The target is a bacterial ActR/PrrA/RegA family redox response regulator transcription factor.

Target sequence: MPDAAPMPVLPDPSLLIVDDDRAFGERLARAMQKRGFVTTCAESVAAASEAVKAHPPAFAVVDLRLEDGDGLQVVRSLRSIRPEARAIVLTGYGNIASAVIAVKAGAVDYLSKPADVDEIEAALLQSGEKAVPPEKPMSVDQVKWEHIQRVFELSDQNLSETARRLNMHRRTLQRMLSKRAPRDVRV

Starting binder sequence: MSEMERRYERLSRELDRAAERLQRAEAAAARDGSLFPDLHRAFQDFLRHVRALNAHLIEWRRRQ

Folding the sequences together gives this model.
């Protein structure tokens, strides 16, 4: 039998990029295509879930915060269909608690935005597994701030209801909500 | 596997379980507002596990 075409650099180069920032997703897709990946983009949890069901990719880069939900669903769906798939999570500083959960839900790594394309490629392709400490401790203040924002959203931005649900004095909540989380201004 | 690695793995598994409970509690509270006390408790538990893993990471890096 004749051999198939020459072996690709990657056995399965399929990569799903999930991010609701279209400009970022397109830039990342082009950069990864130059690295030998075959990319598909999705801008929502719904679109990504359909893509995973139709053609489960070998690799995924998933933004945790999406307009229609939490990117964790995409990571879990991919892992259930294709356990060997390698997914990483991109997060802004305001999503660090969710990034920790996503790594423990089955992503192979997580990276803060903005993420260097070399770092993304390395995280996706890493085959070594030497146990090393994570780079740095999680920010407790950031985790608290994210939770307060989450409860505020779930309470329809009702300050009194949020304060009651968090068991906080209303003025303390107002101070917390007026704070700015550390943010990365570039992706 | 070293003792530092074994402790990291245990703390990491405990954090995973706390994160799963938190995620379920968030979904439940989104559907039923009377369940926000459960969400609060799940978050406090998650935060305790974050602090425990942080303390371990600080100690582990210091020994490097």
């Amino acid at each position: 039998m004749p051999d198939a075409a020459p072996m690709p650099v990657l056995p399965d180069p399929s990569l799903l990029i999930v991010d609701d920032d279209r400009a970022f997703g397109e830039r990342l897709a082009r950069a990864m295509q130059k690295r030998g990946f075959v990319t598909t983009c999705a801008e929502s949890v719904a679109a990504a879930s359909e893509a995973v069901k139709a053609h489960p990719p070998a690799f995924a880069v998933v933004d945790l915060r999406l307009e229609d939900g939490d990117g964790l669903q995409v990571v879990r769906s991919l892992r259930s269909i294709r356990p060997e798939a390698r997914a990483i999570v991109l997060t802004g500083y305001g999503n660090i608690a969710s990034a920790v959960i996503a790594v423990k839900a089955g992503a192979v790594d997580y990276l803060s935005k903005p993420a260097d394309v070399d770092e993304i490629e390395a995280a996706l392709l890493q085959s070594g597994e030497k146990a090393v400490p994570p780079e740095k401790p999680m920010s407790v203040d950031q985790v608290k701030w994210e939770h307060i924002q989450r409860v505020f959203e779930l309470s329809d931005q009702n300050l009194s209801e949020t304060a009651r649900r968090l068991n906080m004095h209303r003025r303390t909540l107002q101070r917390m909500l007026s704070k700015r989380a550390p943010r990365d201004v570039r992706v | 596997m070293s003792e530092m690695e074994r402790r990291y793995e245990r703390l990491s598994r405990e954090l995973d379980r706390a994160a799963e409970r938190l995620q379920r509690a968030e979904a439940a509270a989104a559907r039923d507002g009377s369940l926000f006390p459960d969400l609060h408790r799940a978050f406090q538990d998650f935060l305790r596990h974050v602090r425990a893993l942080n303390a371990h990471l600080i100690e582990w890096r210091r020994r490097q």

All structures and changes in binding described here come from calculation, not experiment.

Problem: How does the starting binder respond to A19N+F36W+F43I? A19 rests on target I101, F36 on target V151, L154 and R165, and F43 on target V143, K144 and H147.

Solution: This candidate is a far poorer predicted binder, with no reliable placement on the target. Reshaping two aromatic contacts may spoil the fit, though no single replacement can be blamed. The starting design remains the parent, the best so far.

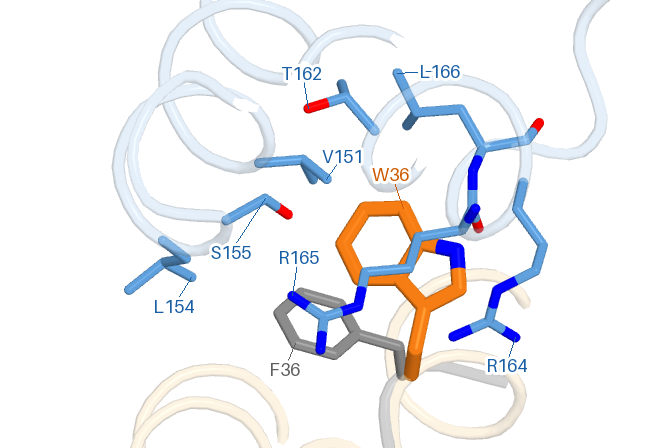
F36W is overlaid on the parent's pose near target V151, L154 and R165, with the old side chain gray, the new one orange and target residues blue. The close-ups each come from a single predicted structure, whose polar contacts are dashed; the description keeps to bonds found in a majority of the models.

Problem: What follows from E5K+L47K+Q64E? L47 lies against target K144, while E5 and Q64 only graze target A131 and P133, respectively.

Solution: The calculation strongly disfavors the set and finds no dependable pose. A lysine at 47 could repel target K144.

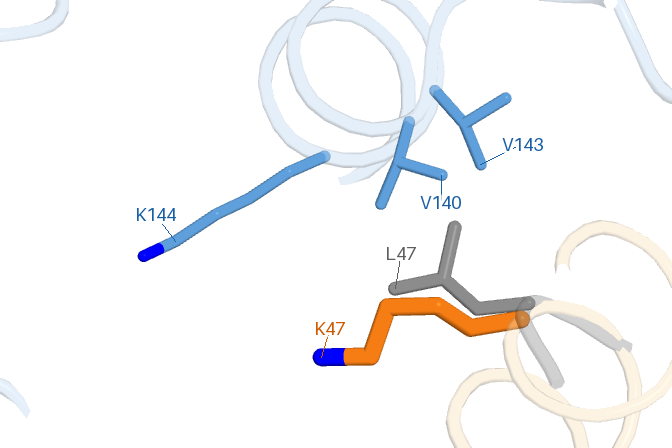
L47K is shown with target V140, V143 and K144.

Problem: What does H40N+F46Y do? H40 brushes target R165 and L166, and F46 sits on target V143.

Solution: The pair is computed to be favorable and becomes the parent. N40 hydrogen-bonds to the backbone of target R165, Y46 keeps V143 while reaching target Y93, and binder Q23 gains a hydrogen bond to target N95. The gain plausibly comes from adding contacts while preserving the aromatic ring.

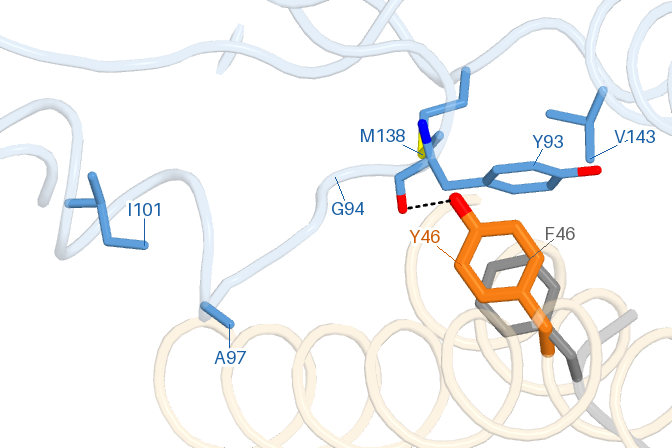
F46Y is shown among target residues including Y93, M138 and V143.

Problem: How does E5Q+E26G compare with the new parent? E5 skims target A131, and E26 lies against target R150 in a salt bridge.

Solution: It is a poorer predicted binder. Q5 still skims A131, but G26 only grazes target L154. Binder Y46 loses target Y93, although binder D16 gains a salt bridge to target K104. The missing charge pair with R150 is the likeliest cost, and glycine may also loosen the helix.

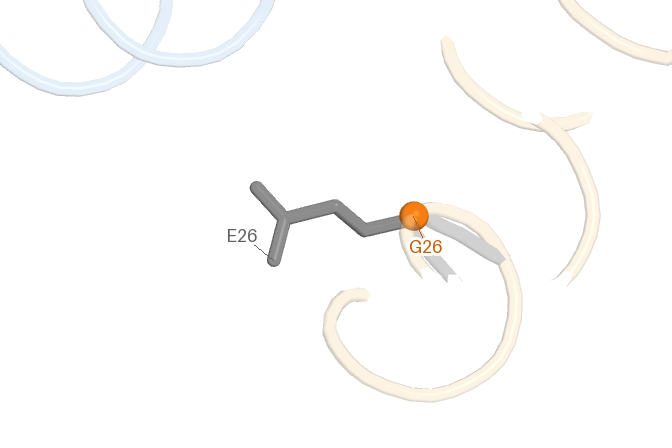
E26G is shown with the parent laid onto the new pose and no target residue near enough to draw.

Problem: What happens with E26I+N40S? E26 pairs with target R150, and N40 bonds to the backbone of target R165.

Solution: These replacements are predicted to be severely damaging, leaving the pose uncertain. Isoleucine cannot form the salt bridge, and serine may be too short to reach R165.

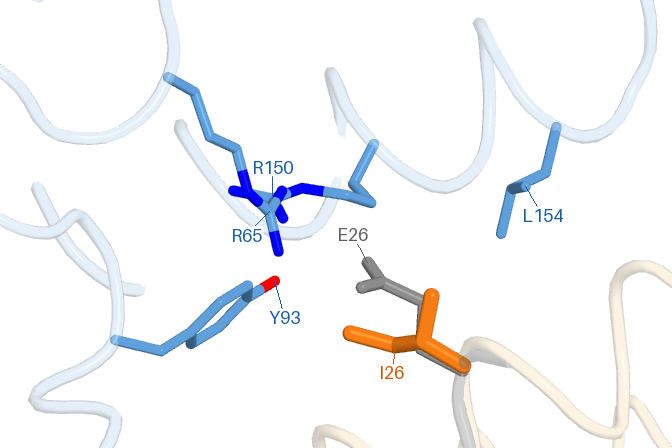
E26I is overlaid on the parent's pose near target R65, Y93, R150 and L154.

Problem: Consider A30M+F43D. A30 has a glancing contact with target L154, and F43 covers target V143, K144 and H147. What results?

Solution: The result is computed to be highly unfavorable, and no convincing complex emerges. Despite the nearby lysine, aspartate probably cannot replace the ring's broad nonpolar surface. M30 may also contribute.

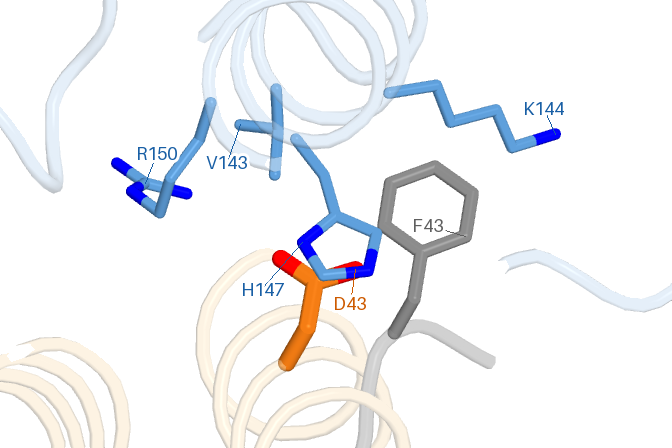
F43D is shown with target V143, K144, H147 and R150.

Problem: Where does Y8R+L15W+N40Q lead? Y8 rests on target P134, L15 grazes target M138, and N40 bonds to the backbone of target R165.

Solution: The set is predicted to be tolerated, with about the same binding, and the parent stays. In a shifted pose, W15 nestles against target V100, P133, P134 and M138, Q40 hydrogen-bonds to target H147, and R8 only brushes target E135. Binder L57 gains target K136, but binder Q23, Y46 and W60 lose target N95, Y93 and V132, respectively. Gains and losses appear to cancel.

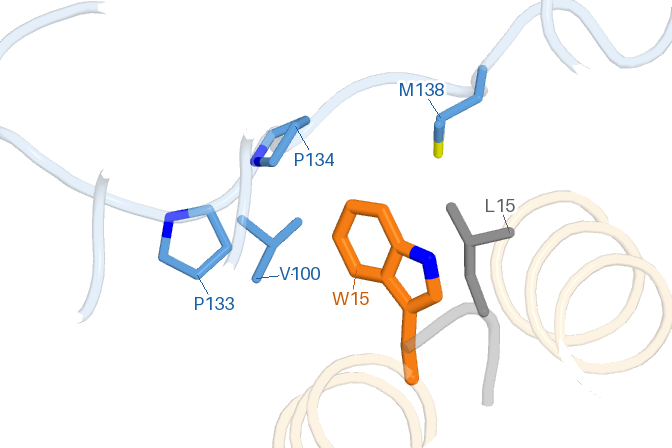
L15W is shown with target V100, P133, P134 and M138.

Problem: What is the effect of E26L+Y46D? E26 pairs with target R150, and Y46 lies against target Y93 and V143.

Solution: The pair is heavily disfavored by the calculation, with no trustworthy pose. Losing both a salt bridge and an aromatic contact could explain this.

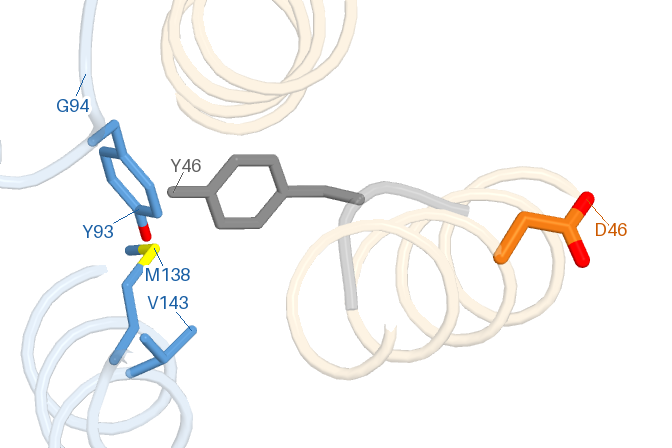
Y46D is overlaid on the parent's pose near target Y93, M138 and V143.

Problem: How does E26F+F36Y+R61T fare? E26 pairs with target R150, F36 contacts target V151, L154 and R165, and R61 hydrogen-bonds to the backbone of target E135.

Solution: A much poorer predicted binder results, without a settled pose. Removal of the acid at 26 is again a suspect, but the other replacements confound it.

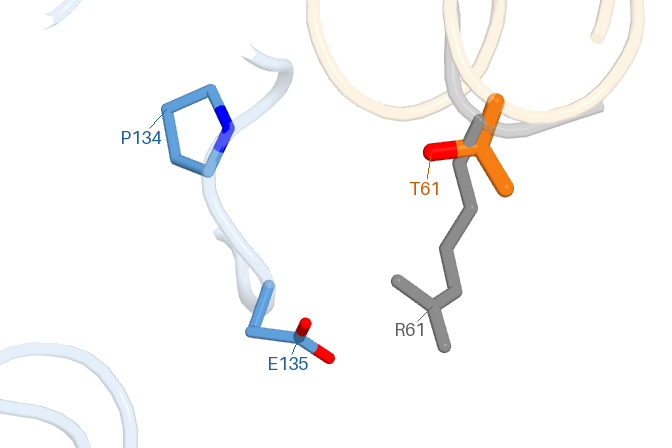
R61T is overlaid on the parent's pose beside target P134 and E135.

Problem: What comes of F36M+Q64L? F36 sits against target V151, L154 and R165, and Q64, at the binder's tip, against target P133.

Solution: The calculation finds this very unfavorable and cannot place the binder with confidence. Flexible methionine may fill the patch less well than a flat ring, though Q64L could share responsibility.

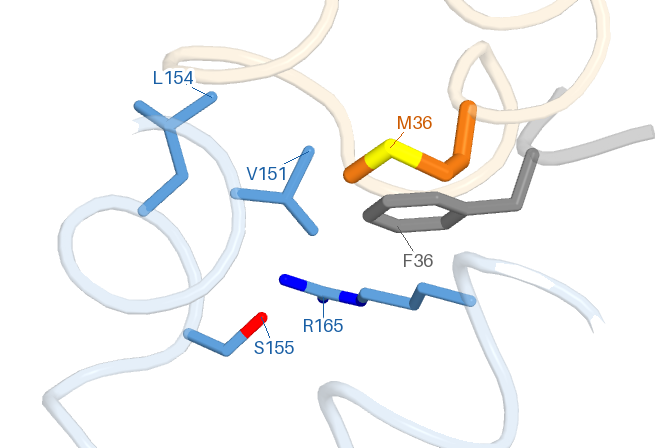
F36M is shown with target V151, L154, S155 and R165.

Problem: And F36Y+N54S? F36 occupies that same patch, while N54 touches target P137 and M138 and hydrogen-bonds to the M138 backbone.

Solution: The predicted damage is large, and the pose is unresolved. Tyrosine's hydroxyl may suit the largely nonpolar patch poorly, and serine may fall short of the backbone.

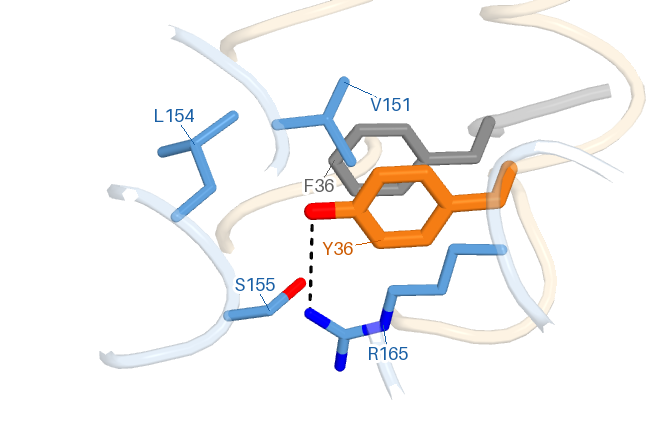
F36Y is shown with target V151, L154, S155 and R165.

Problem: What does L57K+R61Y bring? L57 rests on target P134, and R61 bonds to the backbone of target E135.

Solution: This candidate is strongly disfavored by the calculation and has no reliable pose. Putting a charge against proline while removing arginine's hydrogen bond may weaken the hold on this target loop.

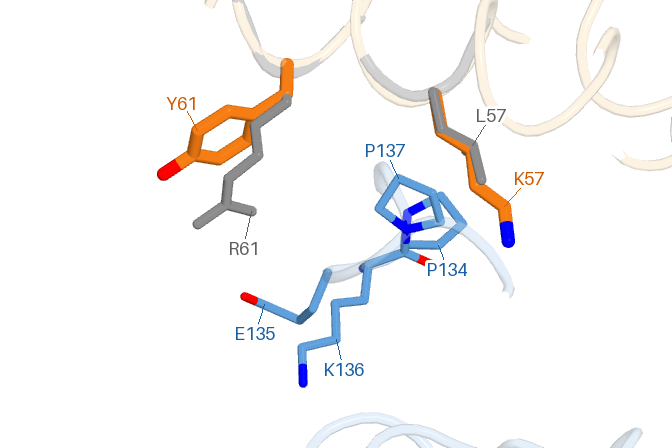
L57K+R61Y is overlaid on the parent's pose beside target P134, E135, K136 and P137.

Problem: How does the binder take F36P+F43W+L57Y? F36 contacts target V151, L154 and R165; F43, target V143, K144 and H147; and L57, target P134.

Solution: The trio is computed to be deeply unfavorable, yielding no credible complex. Proline may disturb the binder's second helix, and the larger rings may crowd their sites.

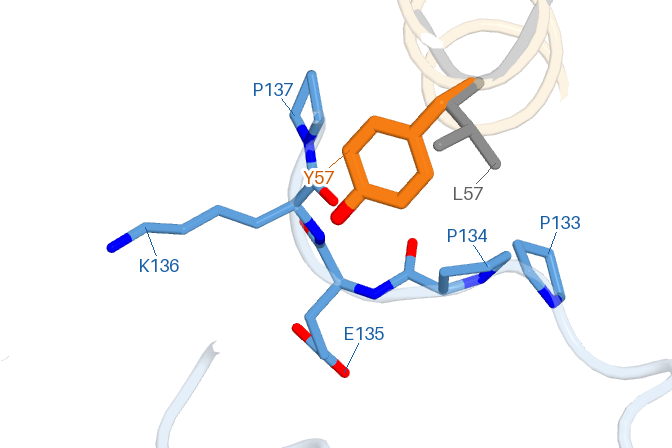
L57Y is overlaid on the parent's pose along target P133 through P137.

Problem: What about A19E+R51A+R61E? A19 grazes target G94, R51 rests on target V140 near the like-charged K144, and R61 bonds to the backbone of target E135.

Solution: It is a far poorer predicted binder, with its placement in doubt. Any relief of repulsion at 51 may be outweighed by acids facing target E135 and the largely nonpolar surface near position 19.

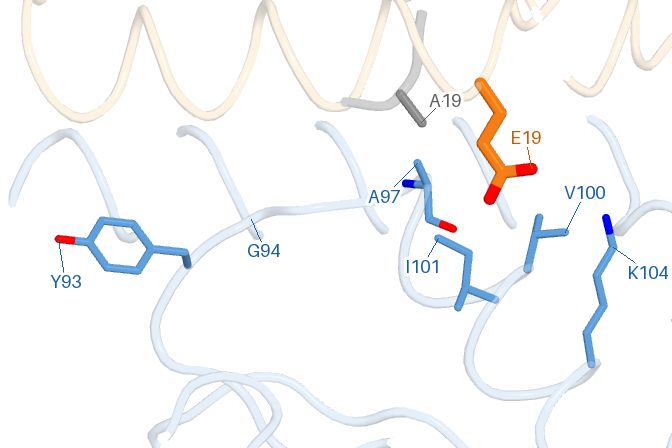
A19E is shown among target residues including G94, A97, I101 and K104.

Problem: What changes with E5Q+S12R+D16E? E5 skims target A131, S12 has no consistent partner, and D16 rests on target I96.

Solution: The set is predicted to be advantageous and becomes the parent. R12 forms salt bridges with target D109 and E135, lies against target Y110, and hydrogen-bonds to its backbone and side chain. E16 contacts target V100 and Y110, also hydrogen-bonding to Y110, while Q5 only brushes target K130 and P134. Elsewhere, binder A19, Q23 and Q64 gain contacts with target I96, A97 and A131, respectively, as the Q23 bond to target N95, Y46 packing on target Y93 and the R61 bond to target E135 lapse. The longer side chains at 12 and 16 probably explain the gain, though neither is tested alone.

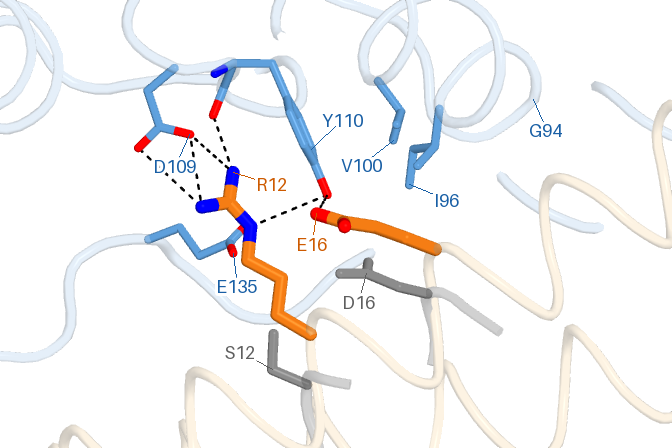
D16E+S12R is shown among target residues including V100, D109, Y110 and E135.

Problem: How does E16Y+E26I+W60Y compare with this parent? E16 engages target V100 and Y110, and E26 pairs with target R150. W60 covers target V132, P133 and P134 and bonds to the backbone of target A131.

Solution: The calculation sharply disfavors it, and no firm pose appears. The R150 salt bridge cannot form, and the tyrosines may not reproduce the hydrogen bonds at 16 and 60.

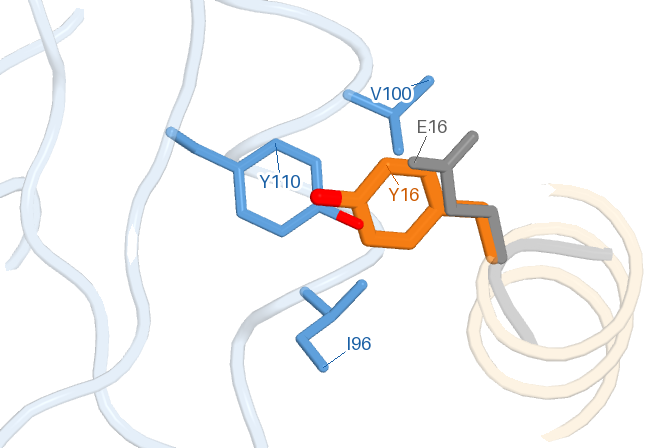
E16Y is overlaid on the parent's pose near target I96, V100 and Y110.

The best design overall carries E5Q+S12R+D16E+H40N+F46Y. It is a far better predicted binder than the start, with a confidently modelled interface.

Final binder sequence: MSEMQRRYERLRRELERAAERLQRAEAAAARDGSLFPDLNRAFQDYLRHVRALNAHLIEWRRRQ

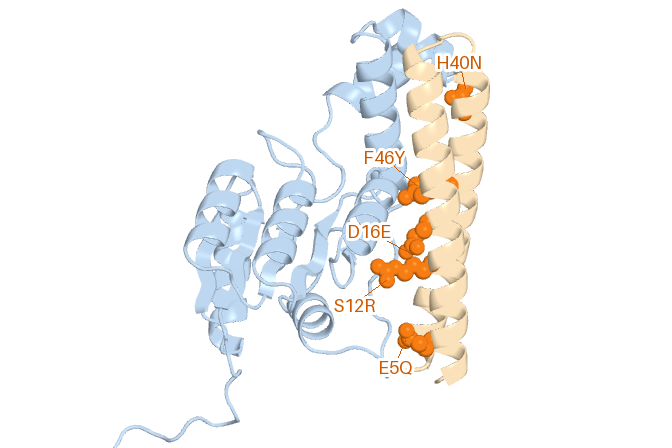
The final complex shows the target in pale blue and the binder in pale orange, with side chains that differ from the start as orange spheres.

The predictions favor aromatic packing on the target's helices: binder F36 against target V151, L154 and R165, F43 against V143, K144 and H147, and Y46 against V143, with a hydrogen bond to the Y93 backbone. Along the target's proline-rich loop, they favor nonpolar V50, L57 and W60 on the binder, with N54 bonding to the target M138 backbone. Polar side chains with matching partners complete the interface: binder R12 for target D109 and E135, E16 for Y110, E26 for R150, and an amide at 40, where asparagine reaches the R165 backbone.

The calculations argue against removing the acid at binder position 26, replacing the phenylalanines at 36 and 43, or putting charges at the packing positions 43, 46, 47 and 57. Because every candidate combines replacements, these preferences for individual positions remain inferences.